# Shaping a nanobody against the ribonuclease P protein component

A phenylalanine on a helix, set among charged and aliphatic neighbours, was the most distinctive residue of this site on the ribonuclease P protein component from the Terrabacteria group. The structures and binding effects described here may be plausible, but all were computed and none was measured.

Target sequence: MNRKYSLKKNRDIEKLIQAKHSVGNKYYAIYYQSGDLKIAVSPSRKIKSAVARNYEKRVAKEILRPLLPNLSGITMLLIIKNTVQELSFIEKKDQIEFLIKKIIKEKK

Starting nanobody (VHH): EVKLVESGGGLVQPGGSLRLSCAASGSTGIFSAMGWYRQTPGKQRDLVADIISDGSAKYGDSVKGRFTISRDNTKNTVYLQMNSLKPEDTAVYYCYGVDGSYSTYWGQGTQVTVSS

Modelled complex:
């Protein structure tokens, strides 16, 4: 994913969580607000292996990359829950897309 | 039209090796993910391995350490090196691919049989 879309500062990430706009399911949660298109992806610490955490982060970024044109005007944090380790890539794609569609419908 | 074509299946003795290949034809651009599922009669398909465009891979628990997945993005081809094969690995192996528009494609399957 292009670095200009990366949300990097802890303070900005904390503001997203406090903004109370979120969608989620068993596998992922997304906190979001209106703003520049910036995205952070954060794997849960319950995913014990650093290798596993990096893999899940890279998968989520790969899934989000083609969706970026639909996310203009949204700043978001995607949280990856430990339960994603049960899923194939295809299942992860479906779960993330479902949440993204909810965000787009709710007018950000 | 995008098609996935598997090759490399066959009959092998326990402890042997096989290398599966799956090539995509008719595709434009690099697939976001490619991988392998397998199915024995009367059971659901199980993930064997998948690999995303940057080379990061995941394996099913029963094949970790014995199988290695790799891909060639210039050919939109995925490979599965299967070592130390066991009778339990006997199955039809299906290739899958997810393109950049997130359309999912499945191959027709190739039989792998591990038997003395």
């Amino acid at each position: 994913m292009n670095r200009k879309y990366s949300l990097k500062k802890n303070r900005d990430i904390e503001k997203l969580i406090q903004a109370k706009h979120s969608v989620g399911n068993k596998y992922y949660a997304i906190y979001y607000q209106s703003g520049d298109l910036k995205i952070a992806v954060s794997p849960s610490r319950k995913i014990k292996s650093a290798v596993a955490r990096n893999y899940e982060k890279r998968v989520a970024k790969e899934i989000l990359r083609p969706l970026l044109p639909n996310l203009s005007g949204i700043t978001m944090l995607l949280i990856i829950k430990n339960t994603v380790q049960e899923l194939s890539f295809i299942e992860k794609k479906d779960q993330i897309e479902f949440l993204i569609k909810k965000i787009i419908k709710e007018k950000k | 039209e995008v098609k996935l074509v598997e090759s490399g299946g066959g009959l092998v003795q326990p402890g042997g090796s096989l290398r599966l290949s799956c090539a995509a034809s008719g595709s434009t651009g690099i697939f976001s993910a490619m991988g392998w599922y397998r199915q024995t009669p009367g059971k659901q398909r199980d993930l064997v391995a998948d690999i995303i465009s940057d080379g990061s891979a995941k394996y099913g628990d029963s094949v970790k350490g014995r199988f290695t997945i790799s891909r060639d993005n210039t050919k939109n081809t995925v490979y599965l090196q299967m070592n130390s094969l066991k009778p339990e690995d006997t199955a039809v192996y299906y290739c899958y691919g997810v393109d950049g528009s997130y359309s999912t494609y499945w191959g027709q399957g190739t039989q792998v049989t591990v038997s003395s």

Numbering ran sequentially along each chain, without an antibody scheme. Each trial modified the working design, meaning the best one found up to that point.

## Around target Phe89 and Tyr55

Trial 1 made Ala33→Glu in CDR1, where the alanine had rested against target Phe89. The variant ranked far lower than the starting design and could not be placed reliably on the target. A larger, charged side chain probably fitted poorly beside the aromatic ring.

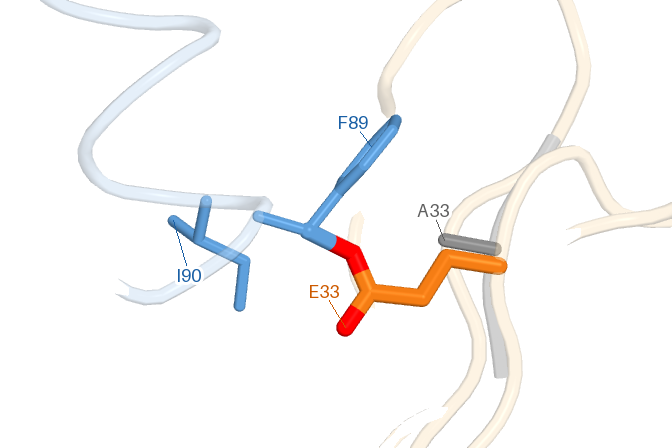
Ala33→Glu near target Phe89 and Ile90, with the old side chain in gray, the new one in orange and target residues in blue. The close-ups each come from a single predicted structure, whose polar contacts are dashed; the text goes by what most predictions agree on, which may be fewer bonds.

In trial 2, Asp50→Phe replaced a CDR2 residue that hydrogen-bonded to target Tyr55. This was expected to be a much weaker binder. Its binding geometry was uncertain, but phenylalanine could not have kept that side-chain hydrogen bond.

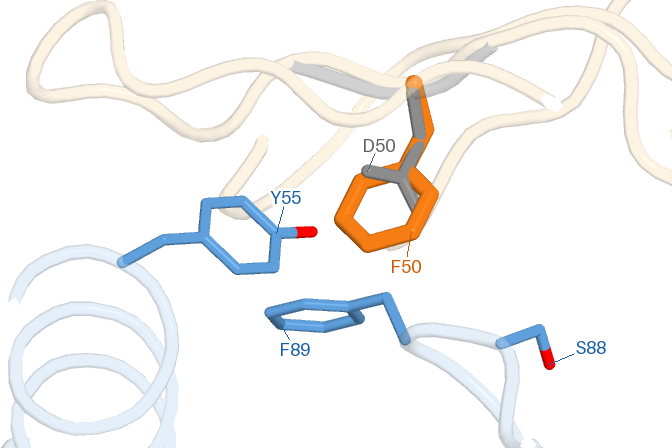
Asp50→Phe laid onto the earlier pose, with target Tyr55, Ser88 and Phe89.

Trial 3 combined Asp50→Arg/Ser56→Thr, changing the same partner of target Tyr55 and a serine that only grazed target Tyr55 and Arg58. The pair scored far below the starting design. No dependable complex emerged; charge reversal near the target's basic residues may have hurt, though the two substitutions were not separated.

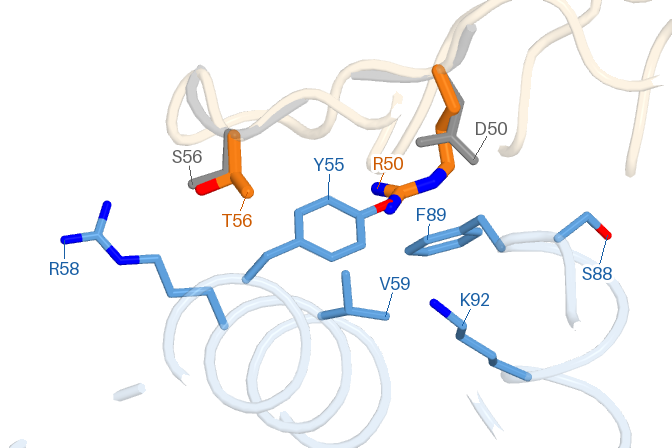
Asp50→Arg/Ser56→Thr laid onto the earlier pose, near target Tyr55, Arg58, Phe89 and Lys92.

Trial 4, Asp50→Glu, lengthened the acid bonded to target Tyr55 by one methylene. It ranked higher and became the working design. Glu50 kept that bond, added another to the backbone of target Phe89 and packed against that residue, as did binder Ser32. The longer reach apparently outweighed the loss of hydrogen bonds to target Ser88 and Leu87 and of some packing on target Ile90.

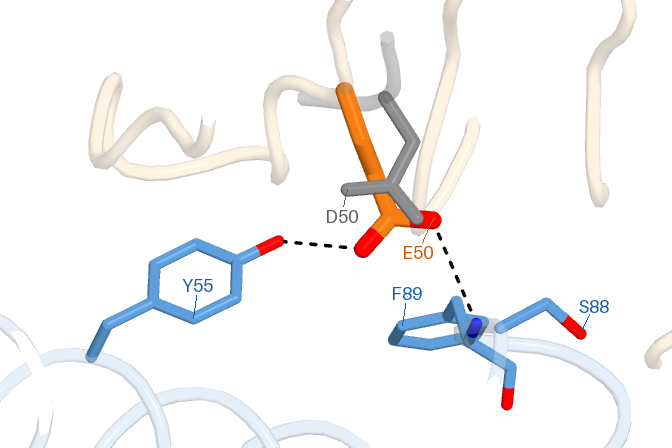
Asp50→Glu beside target Tyr55, Ser88 and Phe89.

## CDR2 along the helix from target Tyr55 to Glu62

Binder Ser53 hydrogen-bonded to target Glu62 until trial 5 introduced Ser53→Tyr. The variant ranked about level with the working design and was not kept. Tyrosine packed against Glu62 instead, while binder Tyr37 gained hydrogen bonds to target Ser88 and Glu91, and binder Ile52 and Tyr102 lost some packing. These changes may have cancelled out.

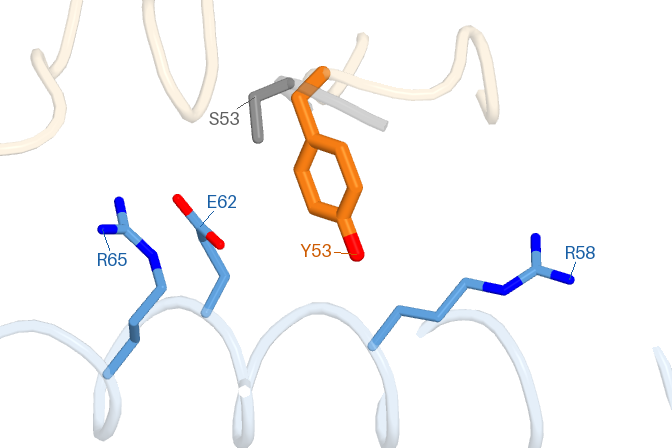
Ser53→Tyr with target Arg58, Glu62 and Arg65.

Trial 6 tested Lys58→Tyr. The lysine had lain against target Tyr55 and bonded to the backbone of target Gln85, close to the like charge of target Lys92. The result scored below the working design. Tyrosine kept only the Tyr55 contact, and binder Tyr102 came away from target Phe89, so any relief of repulsion seemingly failed to cover the losses.

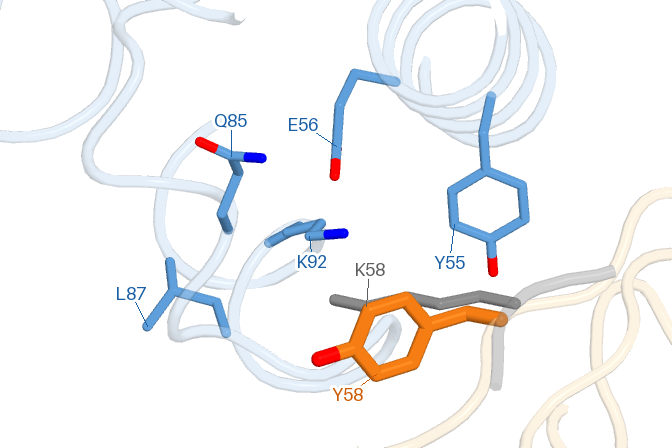
Lys58→Tyr with target Tyr55, Gln85 and Lys92.

Trial 7 made Ser56→Thr alone, at a serine that by then packed against target Tyr55. A weaker binder was expected. Threonine touched both Tyr55 and Arg58 of the target, but binder Lys58 lost its bond to target Gln85, perhaps because the added methyl shifted the loop.

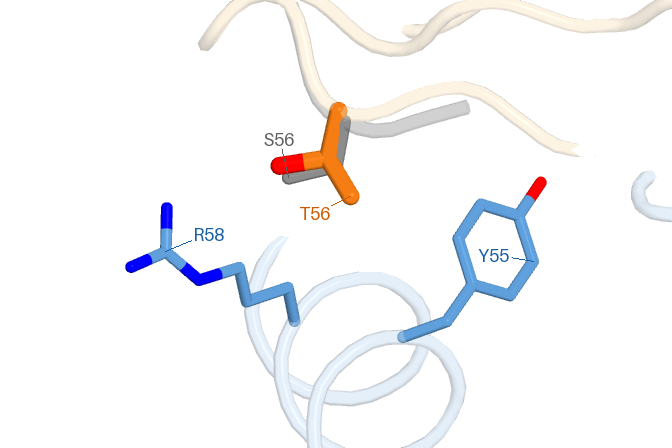
Ser56→Thr beside target Tyr55 and Arg58.

In trial 8, Glu50→Asp/Lys58→Tyr altered the acid bonded to target Tyr55 and Phe89 along with the lysine bonded to target Gln85. The combination ranked far lower than the working design, and its placement was unresolved. Each replacement had already been the poorer option in a single comparison, and together they plausibly removed two links to the target backbone.

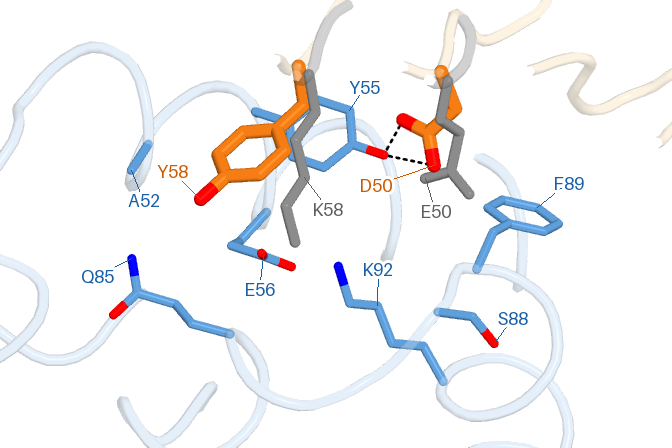
Glu50→Asp/Lys58→Tyr near target Tyr55, Gln85, Phe89 and Lys92.

## CDR3 between the helices, and the charges facing CDR2

Trial 9 paired Lys58→Gly/Tyr102→Trp. The lysine had contacted target Tyr55 and Gln85; the CDR3 tyrosine had bonded to the backbone of target Glu62 and Ile63 and leaned on target Pro66, Phe89 and Lys93. This variant scored above the working design, and both substitutions were carried forward. Trp102 lay against target Ile63, Leu67, Lys93 and Glu97, while Gly58 hardly reached Tyr55. Binder Tyr37, Leu47 and Glu50 gained contacts with target Ser88, although Ser32 left target Phe89. Better filling between the helices or removal of a charge near target Lys92 could each have helped.

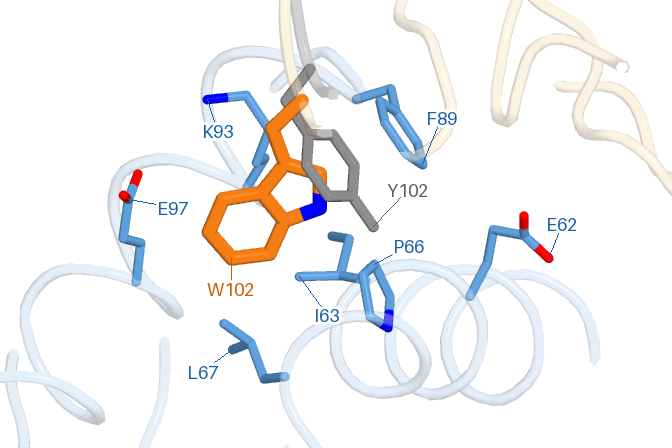
Tyr102→Trp among target Ile63, Leu67, Lys93 and Glu97.

Trial 10, Ser53→Arg/Thr104→Val, changed the serine bonded to target Glu62 and a threonine touching target Ile90. Expected to be a stronger binder, it became the working design. Arg53 formed a salt bridge with Glu62 and packed against it and target Arg65, despite the latter's like charge. Val104 kept the Ile90 contact. The gain could have come from the ion pair, the more hydrophobic valine or both.

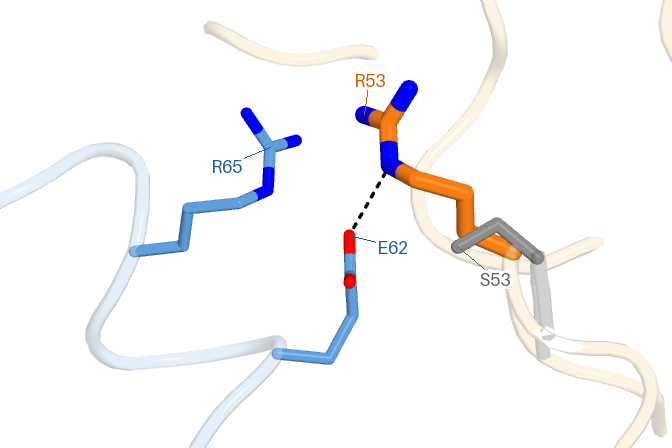
Ser53→Arg with target Glu62 and Arg65.

With Arg53→Gln, trial 11 put a neutral amide in place of that salt-bridge partner of target Glu62. It scored far below the working design. Gln53 hydrogen-bonded to target Arg65 and binder Glu50 regained a bond to target Tyr55, but binder Ser32 lost its bond to Glu62 and Trp102 its contact with target Glu97. This suggested that arginine's pairing with Glu62 mattered in this design.

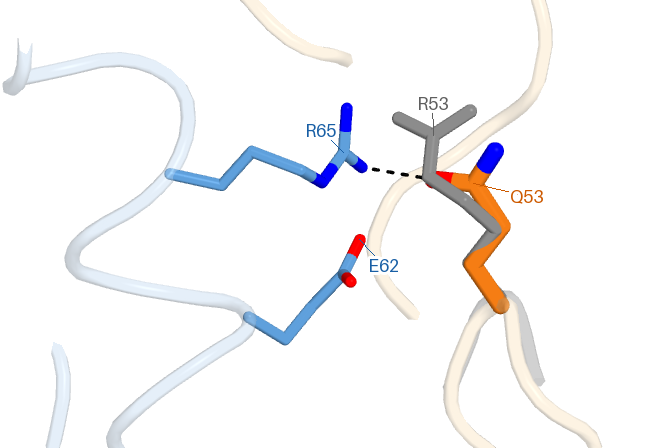
Arg53→Gln with target Glu62 and Arg65.

Trial 12 introduced Gly58→Glu where the glycine merely brushed target Tyr55. The variant ranked far lower, with no trustworthy bound arrangement to explain why. Since tyrosine had also fared poorly here, crowding was one possibility.

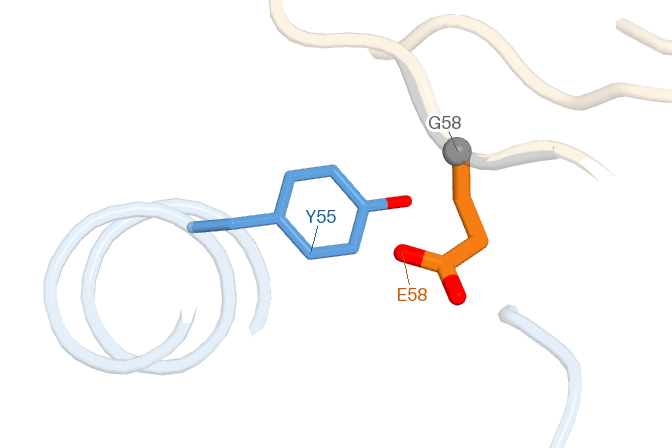
Gly58→Glu laid onto the earlier pose, beside target Tyr55.

In trial 13, Asp54→Glu extended the acid that formed a salt bridge with target Arg58. The ranking was essentially unchanged, so Asp54 stayed. Glutamate preserved the bridge and added packing on Arg58, suggesting that either length could deliver the charge.

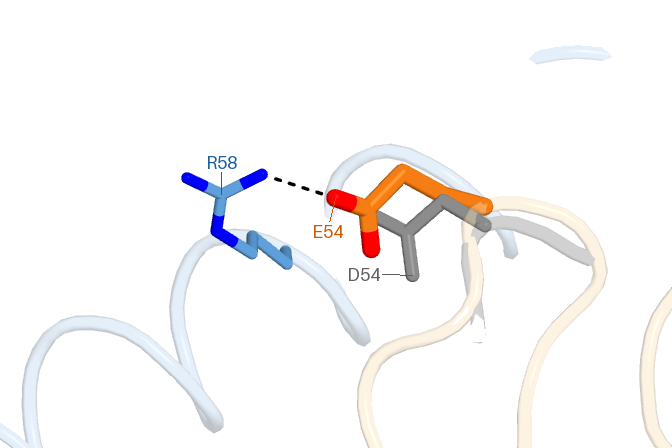
Asp54→Glu facing target Arg58.

## CDR3 and CDR1 around target Glu62 and Ile63

Trial 14 made Trp102→His. In the working design, tryptophan bonded to the backbone of target Ile63 and packed against target Ile63, Leu67, Lys93 and Glu97. Histidine ranked higher and was retained. It preserved all those contacts, reached target Pro66 and added a hydrogen bond to Glu97. A compact ring with two nitrogens probably suited this partly hydrophobic, partly polar surface.

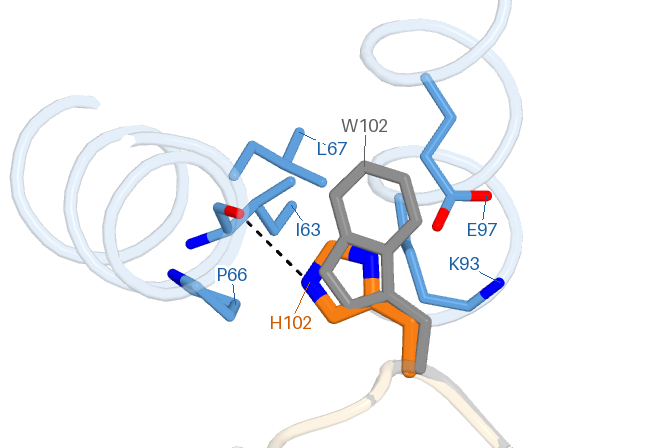
Trp102→His among target Ile63, Pro66, Leu67, Lys93 and Glu97.

Trial 15 applied Ser32→Asp/Ala33→Asn to a serine bonded to target Glu62 and the alanine against target Phe89. The outcome was expected to be a far weaker binder. No convincing complex was obtained, so repulsion from Glu62 and crowding at Phe89 remained possible causes that could not be told apart.

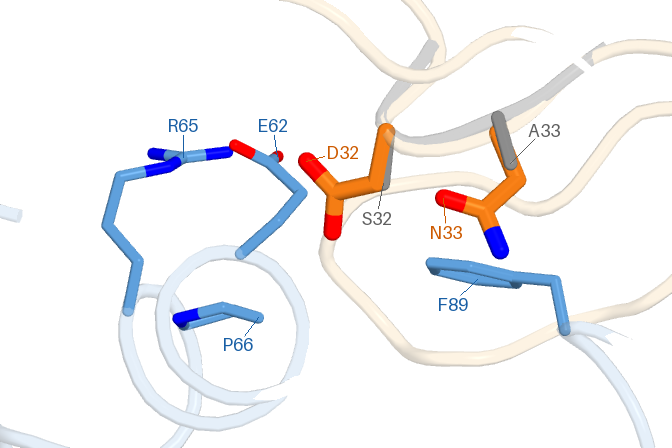
Ser32→Asp/Ala33→Asn laid onto the earlier pose, with target Glu62, Arg65, Pro66 and Phe89.

Trial 16, Ser32→Ile/His102→Met, put hydrophobic side chains where the serine had bonded to target Glu62 and the histidine to target Ile63 and Glu97. It scored far below the working design. Ile32 packed against target Glu62 and Phe89, and Met102 against target Ile63, Pro66 and Lys93. Binder Glu50 recovered its bond to target Tyr55, while Ile52 and Val98 lost some packing. Losing the hydrogen bonds at both substituted positions was a likely cause, with neither individually to blame on this evidence.

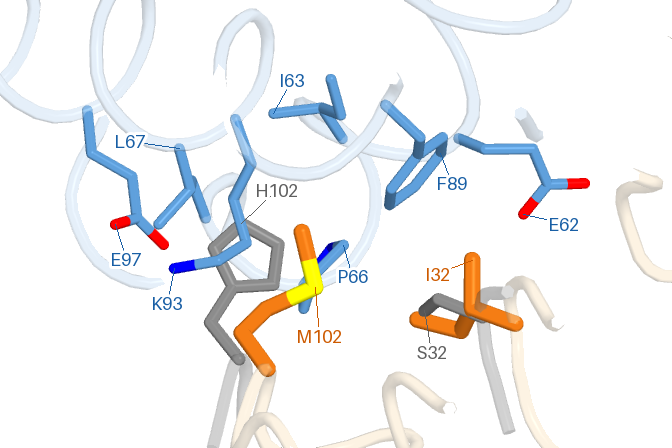
Ser32→Ile/His102→Met near target Glu62, Ile63, Phe89 and Glu97.

## The whole interface

The best design came from trial 14 and carried Asp50→Glu/Ser53→Arg/Lys58→Gly/Tyr102→His/Thr104→Val. It ranked far higher than the start, and its interface was predicted with confidence.

Final sequence: EVKLVESGGGLVQPGGSLRLSCAASGSTGIFSAMGWYRQTPGKQRDLVAEIIRDGSAGYGDSVKGRFTISRDNTKNTVYLQMNSLKPEDTAVYYCYGVDGSHSVYWGQGTQVTVSS

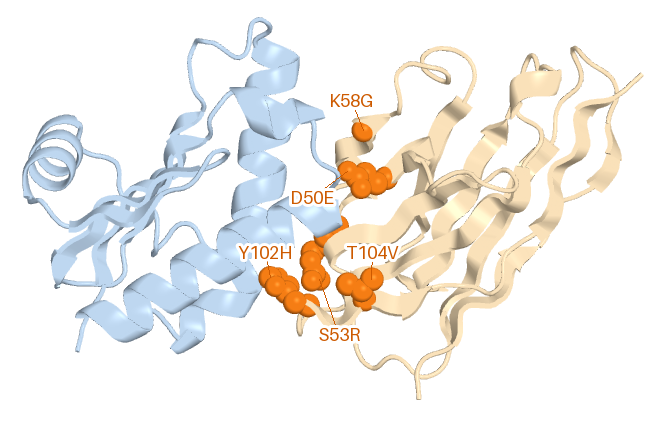
The final complex, with the target in pale blue, the binder in pale orange and side chains that differ from the start as orange spheres.

The predictions favored a binder that surrounded target Phe89 with a small Ala33, hydrophobic Ile52 and Val98, and a glutamate at position 50 long enough to reach the target backbone. They also favored complementary charges, with Arg53 facing target Glu62 and either acid at position 54 facing target Arg58. Binder Ser32 supplied a hydrogen bond to Glu62, and position 102 did best with histidine, which combined packing with hydrogen bonds to both helices. Binder Tyr96, Val104 and Trp106 covered target Ile90, although the benefits of Val104 and Gly58 were never isolated.

The predictions disfavored glutamate at binder position 33, phenylalanine at 50, glutamine at 53, threonine at 56, and tyrosine or glutamate at 58. Binder Arg50, Asp32, Ile32, Asn33 and Met102 appeared only in poorly ranked pairs, making them less certain choices to avoid.